User: The target is nucleoside diphosphate kinase: MENTFLMVKPDGVQRQLIGEILQRFERKGFQLAGAKLMQISQELAEEHYGEHKGKSFYNELVEFITSGPVFAMVWQGENVIETSRQMMGKTNPKEALPGTIRGDYGVIVGKNIIHGSDSPEAAEREIGLFFKQEELVGYEKLMNSCIY

The starting minibinder is: QNLSDDELQAIILALDRYADMEGQVSEAEVERIFEESSREAGMSLATLRREYREALRRARARR

Computed backbone of the complex, before any changes:
Amino acid sequence: MENTFLMVKPDGVQRQLIGEILQRFERKGFQLAGAKLMQISQELAEEHYGEHKGKSFYNELVEFITSGPVFAMVWQGENVIETSRQMMGKTNPKEALPGTIRGDYGVIVGKNIIHGSDSPEAAEREIGLFFKQEELVGYEKLMNSCIY
Amino acid sequence: QNLSDDELQAIILALDRYADMEGQVSEAEVERIFEESSREAGMSLATLRREYREALRRARARR
Repeated sequence: MENTFLMVKPDGVQRQLIGEILQRFERKGFQLAGAKLMQISQELAEEHYGEHKGKSFYNELVEFITSGPVFAMVWQGENVIETSRQMMGKTNPKEALPGTIRGDYGVIVGKNIIHGSDSPEAAEREIGLFFKQEELVGYEKLMNSCIY
Repeated sequence: QNLSDDELQAIILALDRYADMEGQVSEAEVERIFEESSREAGMSLATLRREYREALRRARARR
């Protein structure tokens, strides 16, 4: 079973989309392993975006993600990293298909609602940055025989 | 081009900020940002100019 990190960005939280997003991933059959509303500190934002330090747009990223609370999540399931990114839709909402989160609710790329890890390595790093071990919950997946 | 989600979002956020500063930044400074963004992220200059015109329309509508 694979884990991914998903995060409703400050614009998504303000637009009251947390519940809608949770419902989509639950109905897909993924297992929620952690979730919290949090304010990202300056230090955490700088660590998360550390690969972009020195680039002309780095400050915009840090300022945006710290501009308000985010809803951080860990989801588990087969191929969850790729599947969750398909469910999010293309980065630019104008190009995202109807039925995806960005296609249904997004308007401009600067306010694109949600983040999702783009690889297993990124998912491991991002989960470790945002969640302590005690904030992650394991439980028996009784419904797996109905999904897989 | 391998434009990441973060890079695209950041560039558009920056364009909206510069559009809000219309009249406070020179045309040359805005063009330099386009060239830097294109080089750093691989977004075409035509796309950047188009997105900036849209950002200007949004900024003007807010005033």

Where does it sit?

Expert: The binder's first helix lies against target Phe57, Glu60, Leu61 and Phe64 and the loop carrying Val109 and Gly110. Its second helix reaches target Lys55 and Ser56, and its third reaches target Lys94 and Ile108. All structures and effects here are computed predictions, with no laboratory measurement behind them.

User: What does D6P do in the first helix?

Expert: It is predicted to be damaging. Binder Asp6 rests against target Tyr49 and Leu61, whereas the proline design cannot be placed reliably. Proline may disturb the local backbone.

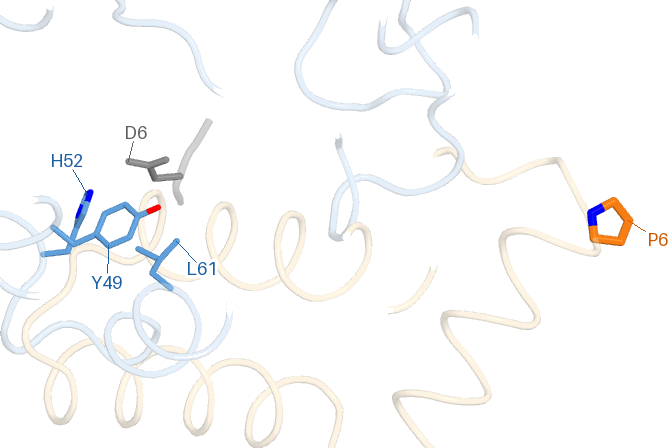
D6P overlaid on the parent's pose, with the old side chain gray, the new one orange, and target Tyr49, His52 and Leu61 blue. Here and below, any dashes link polar atoms that lie close in one sampled model; the text goes by what most predictions agree on, which may be fewer bonds.

User: And E7L, next door?

Expert: This replacement is predicted to be tolerated, though it is not kept. Leucine still touches target Phe57 but loses the salt bridge to target Lys55. Binder Glu40 takes over that bridge, which may compensate.

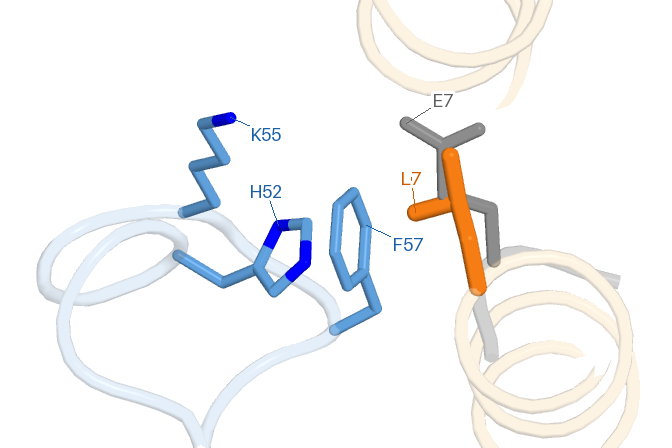
E7L with target His52, Lys55 and Phe57.

User: What about R58L in the third helix?

Expert: The design is predicted to bind worse. Binder Arg58 lies against target Ile108, which might seem to suit leucine, but no dependable pose emerges to explain the loss.

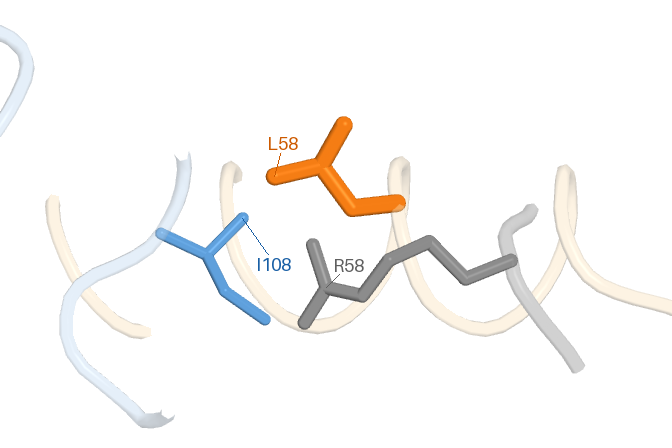
R58L beside target Ile108.

User: How does L13A fare in the first helix?

Expert: It is predicted to impair binding. Binder Leu13 covers target Phe64 and Gly110, and with alanine the binder's placement becomes uncertain. A methyl group is probably too small for this hydrophobic patch.

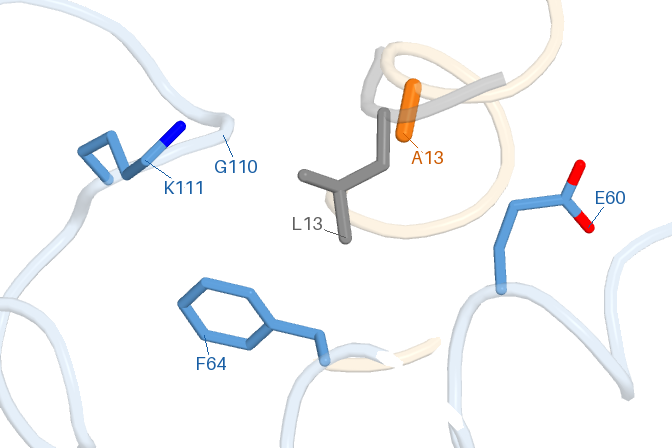
L13A with target Glu60, Phe64 and Gly110.

User: And E40D in the second helix?

Expert: Predicted binding is about the same, so glutamate stays. The shorter aspartate gives up packing against target Lys55 and Ser56 but retains the charge and the hydrogen bonds to Ser56, which may be what matters.

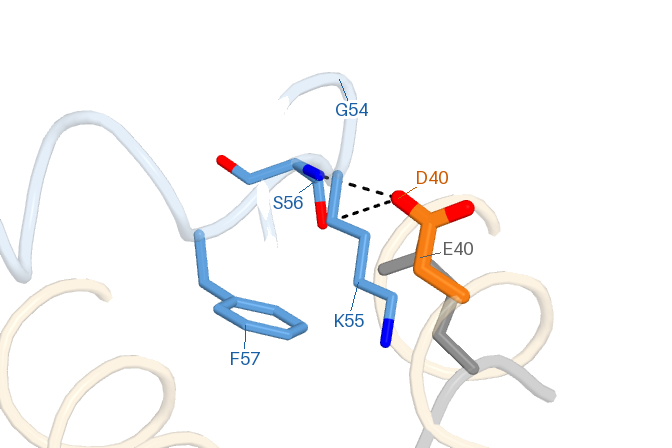
E40D with target Lys55 and Ser56.

User: What happens with S4G?

Expert: It is predicted to be tolerated, without being adopted. Binder Ser4, in the loop before the first helix, only grazes target His52, so little seems lost when glycine makes no lasting contact.

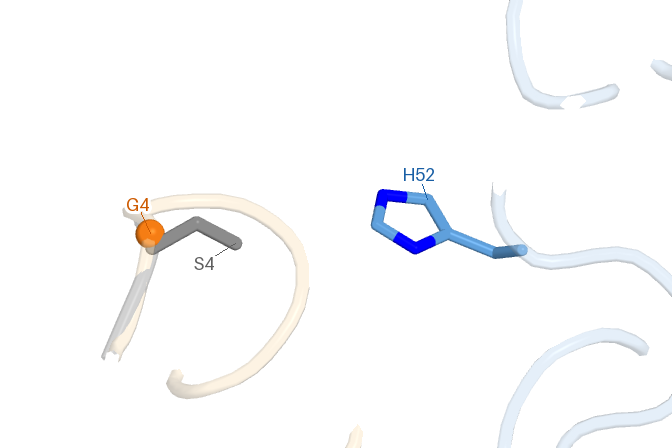
S4G near target His52.

User: What about D6T?

Expert: This design is a poorer predicted binder. Aspartate's contacts with target Tyr49 and Leu61 give way to an uncertain pose. Since proline also fares worse, aspartate itself may matter, perhaps because its charge suits the start of a helix.

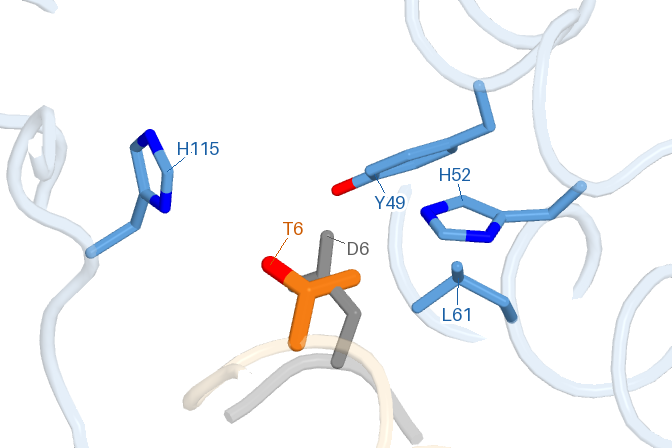
D6T with target Tyr49, His52, Leu61 and His115.

User: And I12H, in the first helix?

Expert: It is predicted to improve binding, and this design becomes the parent sequence. Isoleucine touches target Val109 and Gly110, histidine only Val109, while binder Glu7 gains contact with target His52. A flat ring may suit this loop better than a branched chain.

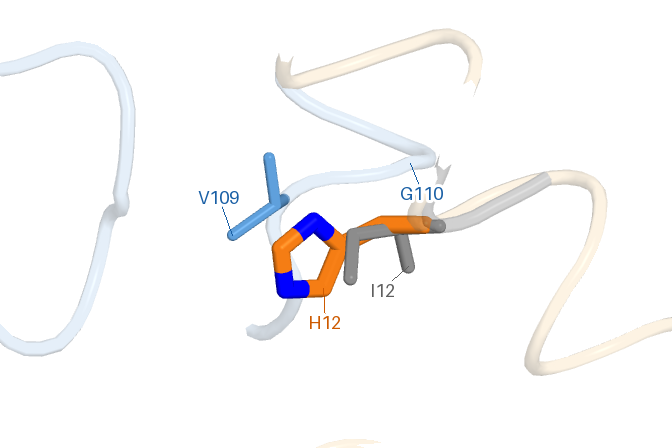
I12H with target Val109 and Gly110.

User: What does E7G do to that parent?

Expert: The modelled interface is about as good, and the parent stands. Glycine gives up contacts with target His52 and Phe57 and the salt bridge to Lys55, suggesting that this glutamate contributes little overall.

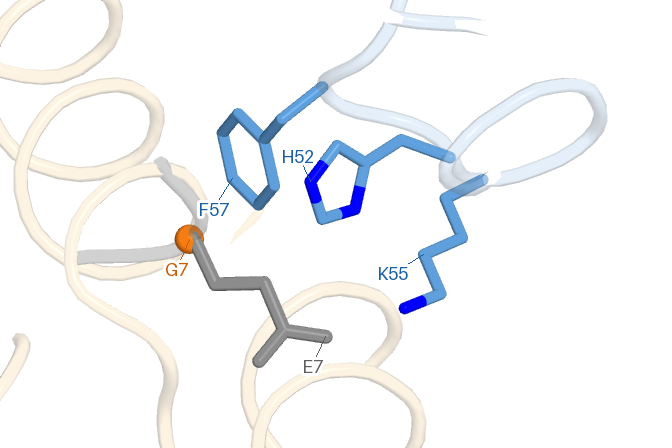
E7G with target His52, Lys55 and Phe57.

User: And A10G, a turn further along?

Expert: The design is predicted to bind far better and becomes the parent sequence. Alanine presses against target Phe57 and Leu61, which glycine only brushes, while binder Gln9 and Leu13 now reach target Leu61. Glycine usually costs helix stability, but removing the methyl apparently lets this helix settle closer.

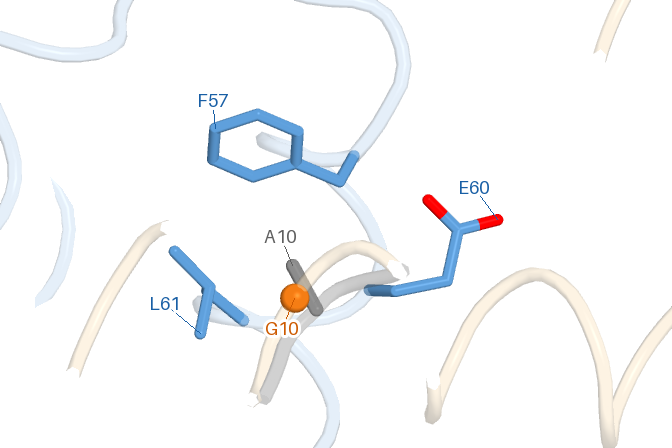
A10G with target Phe57, Glu60 and Leu61.

User: How about A14V, on the same face?

Expert: It is predicted to be advantageous and is carried forward. Alanine meets only target Glu60, whereas valine also reaches target Phe57, plausibly adding hydrophobic contact with the ring.

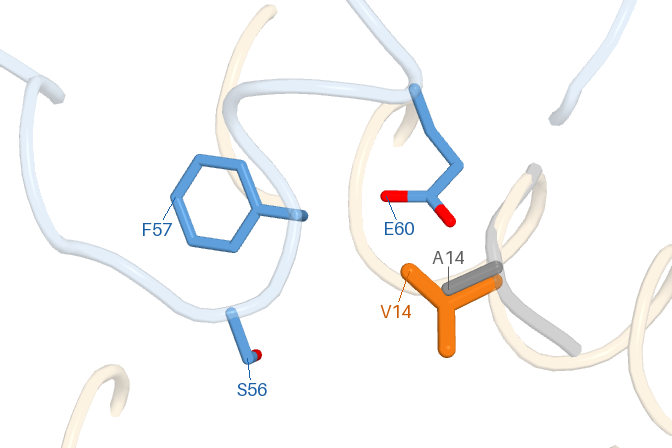
A14V with target Ser56, Phe57 and Glu60.

User: What does G10F do?

Expert: The modelled interface deteriorates sharply. Where glycine hardly makes contact, phenylalanine meets target Tyr49, Phe57 and Leu61, but binder Gln9 loses target Leu61 and Phe64. The ring probably props the helix away from the surface.

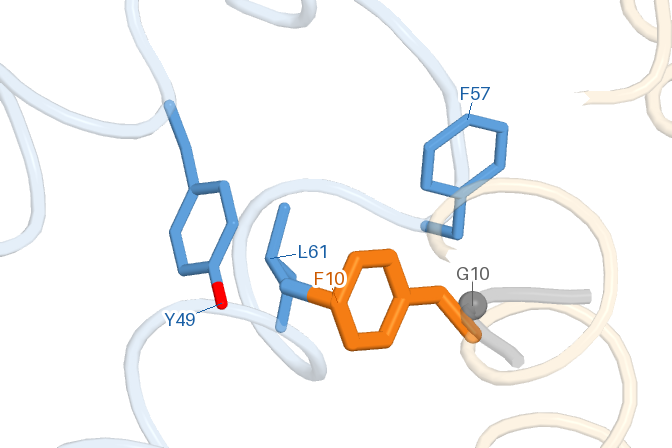
G10F with target Tyr49, Phe57 and Leu61.

User: And L8Q in the first helix?

Expert: It is predicted to be tolerated, and leucine stays. Binder Leu8 touches target Thr91 and Val109, while glutamine keeps only Thr91, so the contact with Val109 appears dispensable.

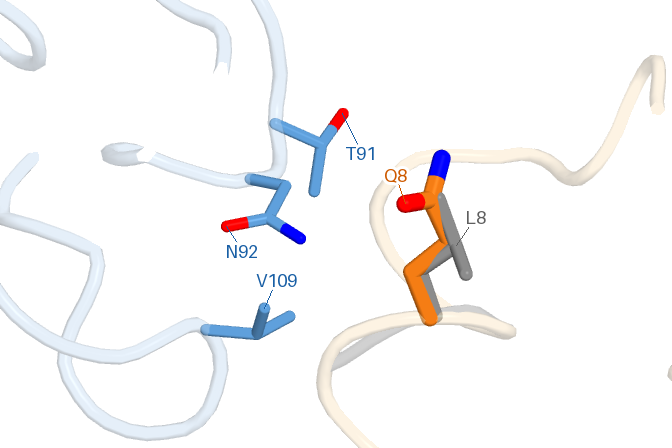
L8Q with target Thr91, Asn92 and Val109.

User: What about S37I in the second helix?

Expert: This design is a better predicted binder and becomes the parent sequence. Serine and isoleucine both merely skim target Ser56, so the contacts do not explain the gain.

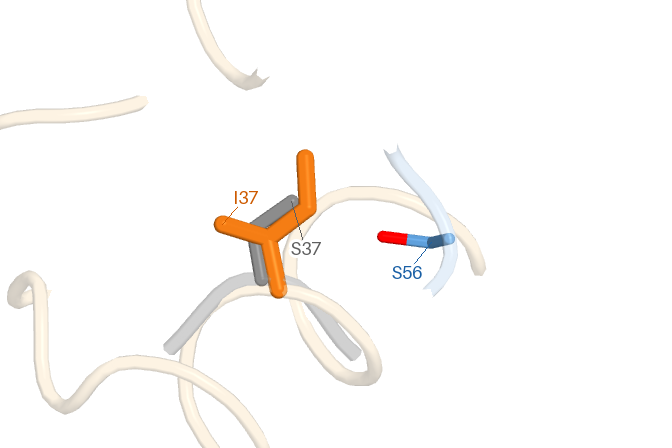
S37I near target Ser56.

User: How does E40K fare?

Expert: It is predicted to be damaging. Glutamate lies against target Lys55 and hydrogen-bonds to Ser56, while lysine bonds only to the backbone of target Gly54. Given that aspartate is tolerated, the likely costs are the lost Ser56 bonds and a positive charge near Lys55.

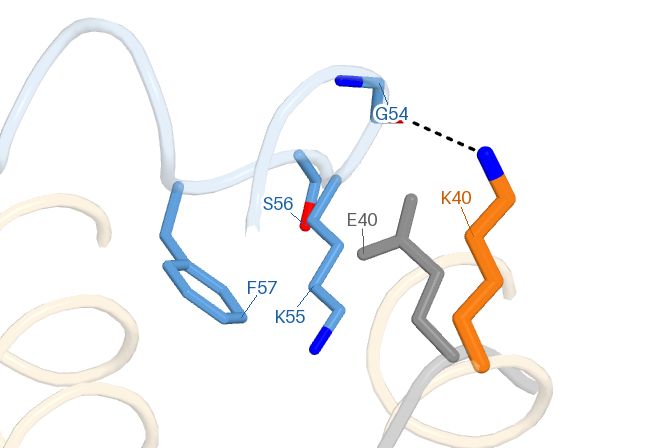
E40K with target Gly54, Lys55 and Ser56.

User: And H12Y?

Expert: Predicted binding hardly changes, so histidine remains. Both rings rest on target Val109, consistent with a preference for a flat side chain. Binder Glu7 loses its salt bridge to target Lys55 at no evident cost.

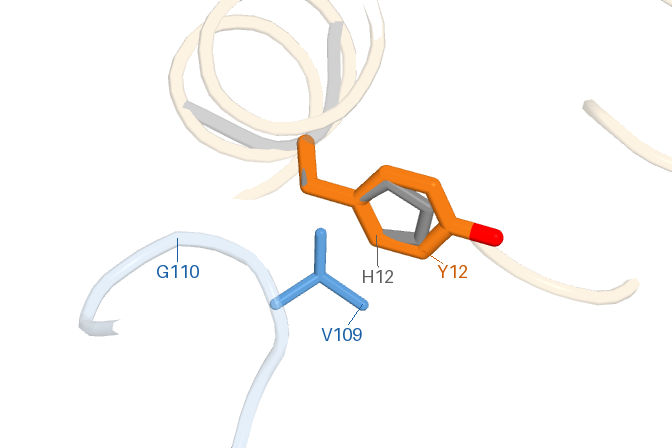
H12Y with target Val109 and Gly110.

User: What does E36K do in the second helix?

Expert: The charge reversal is predicted to be tolerated, but is not kept. Either side chain leans on target Ser56, so charge seems unimportant here. The bridge from binder Glu7 to target Lys55 is again lost.

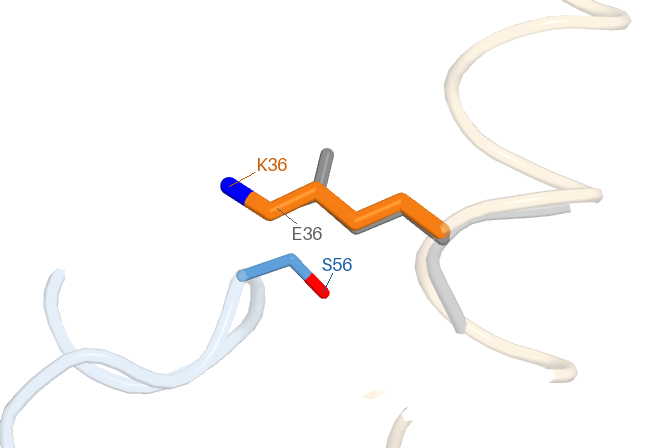
E36K beside target Ser56.

User: What about G10I?

Expert: It is predicted to impair binding severely. Isoleucine presses on target Phe57, Glu60 and Leu61, which glycine only grazes, and binder Asp6 loses its hydrogen bond and packing with target His52. As with alanine and phenylalanine, a side chain here seems to obstruct close approach.

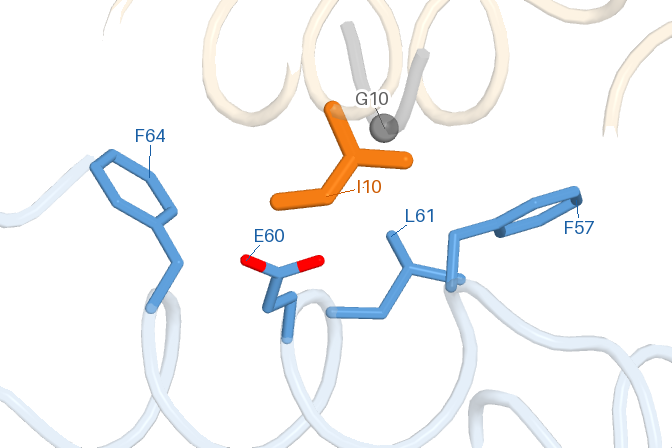
G10I with target Phe57, Glu60, Leu61 and Phe64.

User: And L13H?

Expert: The design is predicted to bind worse, so the parent sequence retains leucine. Histidine keeps the contacts with target Glu60, Phe64 and Gly110 and adds a hydrogen bond to the Gly110 backbone, but loses target Leu61. Together with L13A, this suggests a need for hydrophobic bulk.

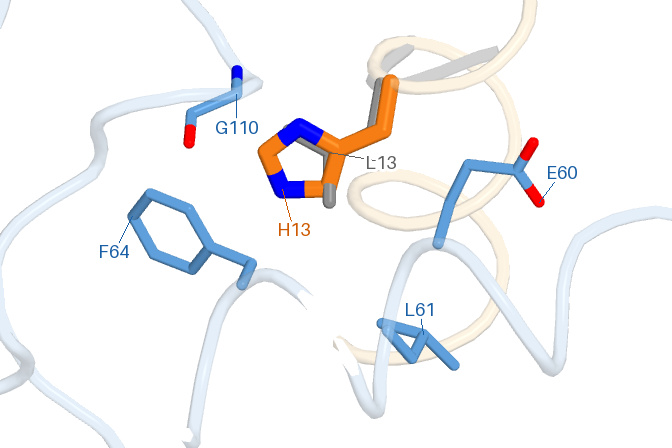
L13H with target Glu60, Leu61, Phe64 and Gly110.

User: Which design is best overall?

Expert: The best design carries A10G, I12H, A14V and S37I and is predicted to bind far better than the start. Its sequence is: QNLSDDELQGIHLVLDRYADMEGQVSEAEVERIFEEISREAGMSLATLRREYREALRRARARR

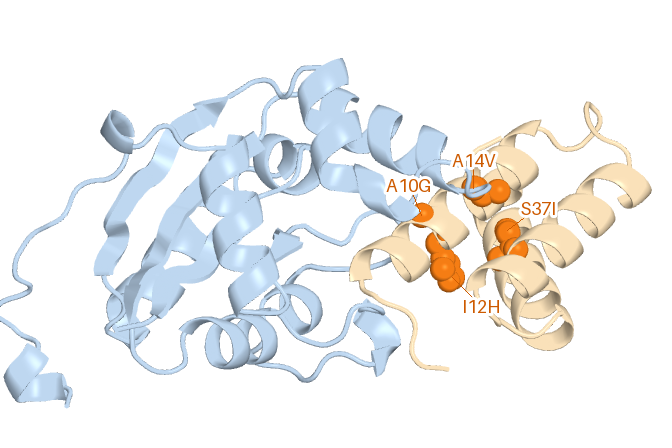
The final complex, with the target pale blue, the binder pale orange and the changed side chains as orange spheres.

User: What does this target want from a binder?

Expert: The predictions favor a helix lying close against target Phe57, Leu61 and Phe64, with glycine at binder position 10, leucine at 13, valine at 14 and a ring at 12 facing target Val109. They also favor binder Asp6, Ile37 and Arg58, and an acidic residue at 40 bonding to target Ser56. Binder Gln9, Arg17 and Glu54 pair with target Lys9, Glu60 and Lys94, though no replacement tests them. Binder positions 4, 7, 8 and 36 accept the changes tried. The predictions disfavor a small or polar residue at 13, lysine at 40 and, above all, bulk at 10.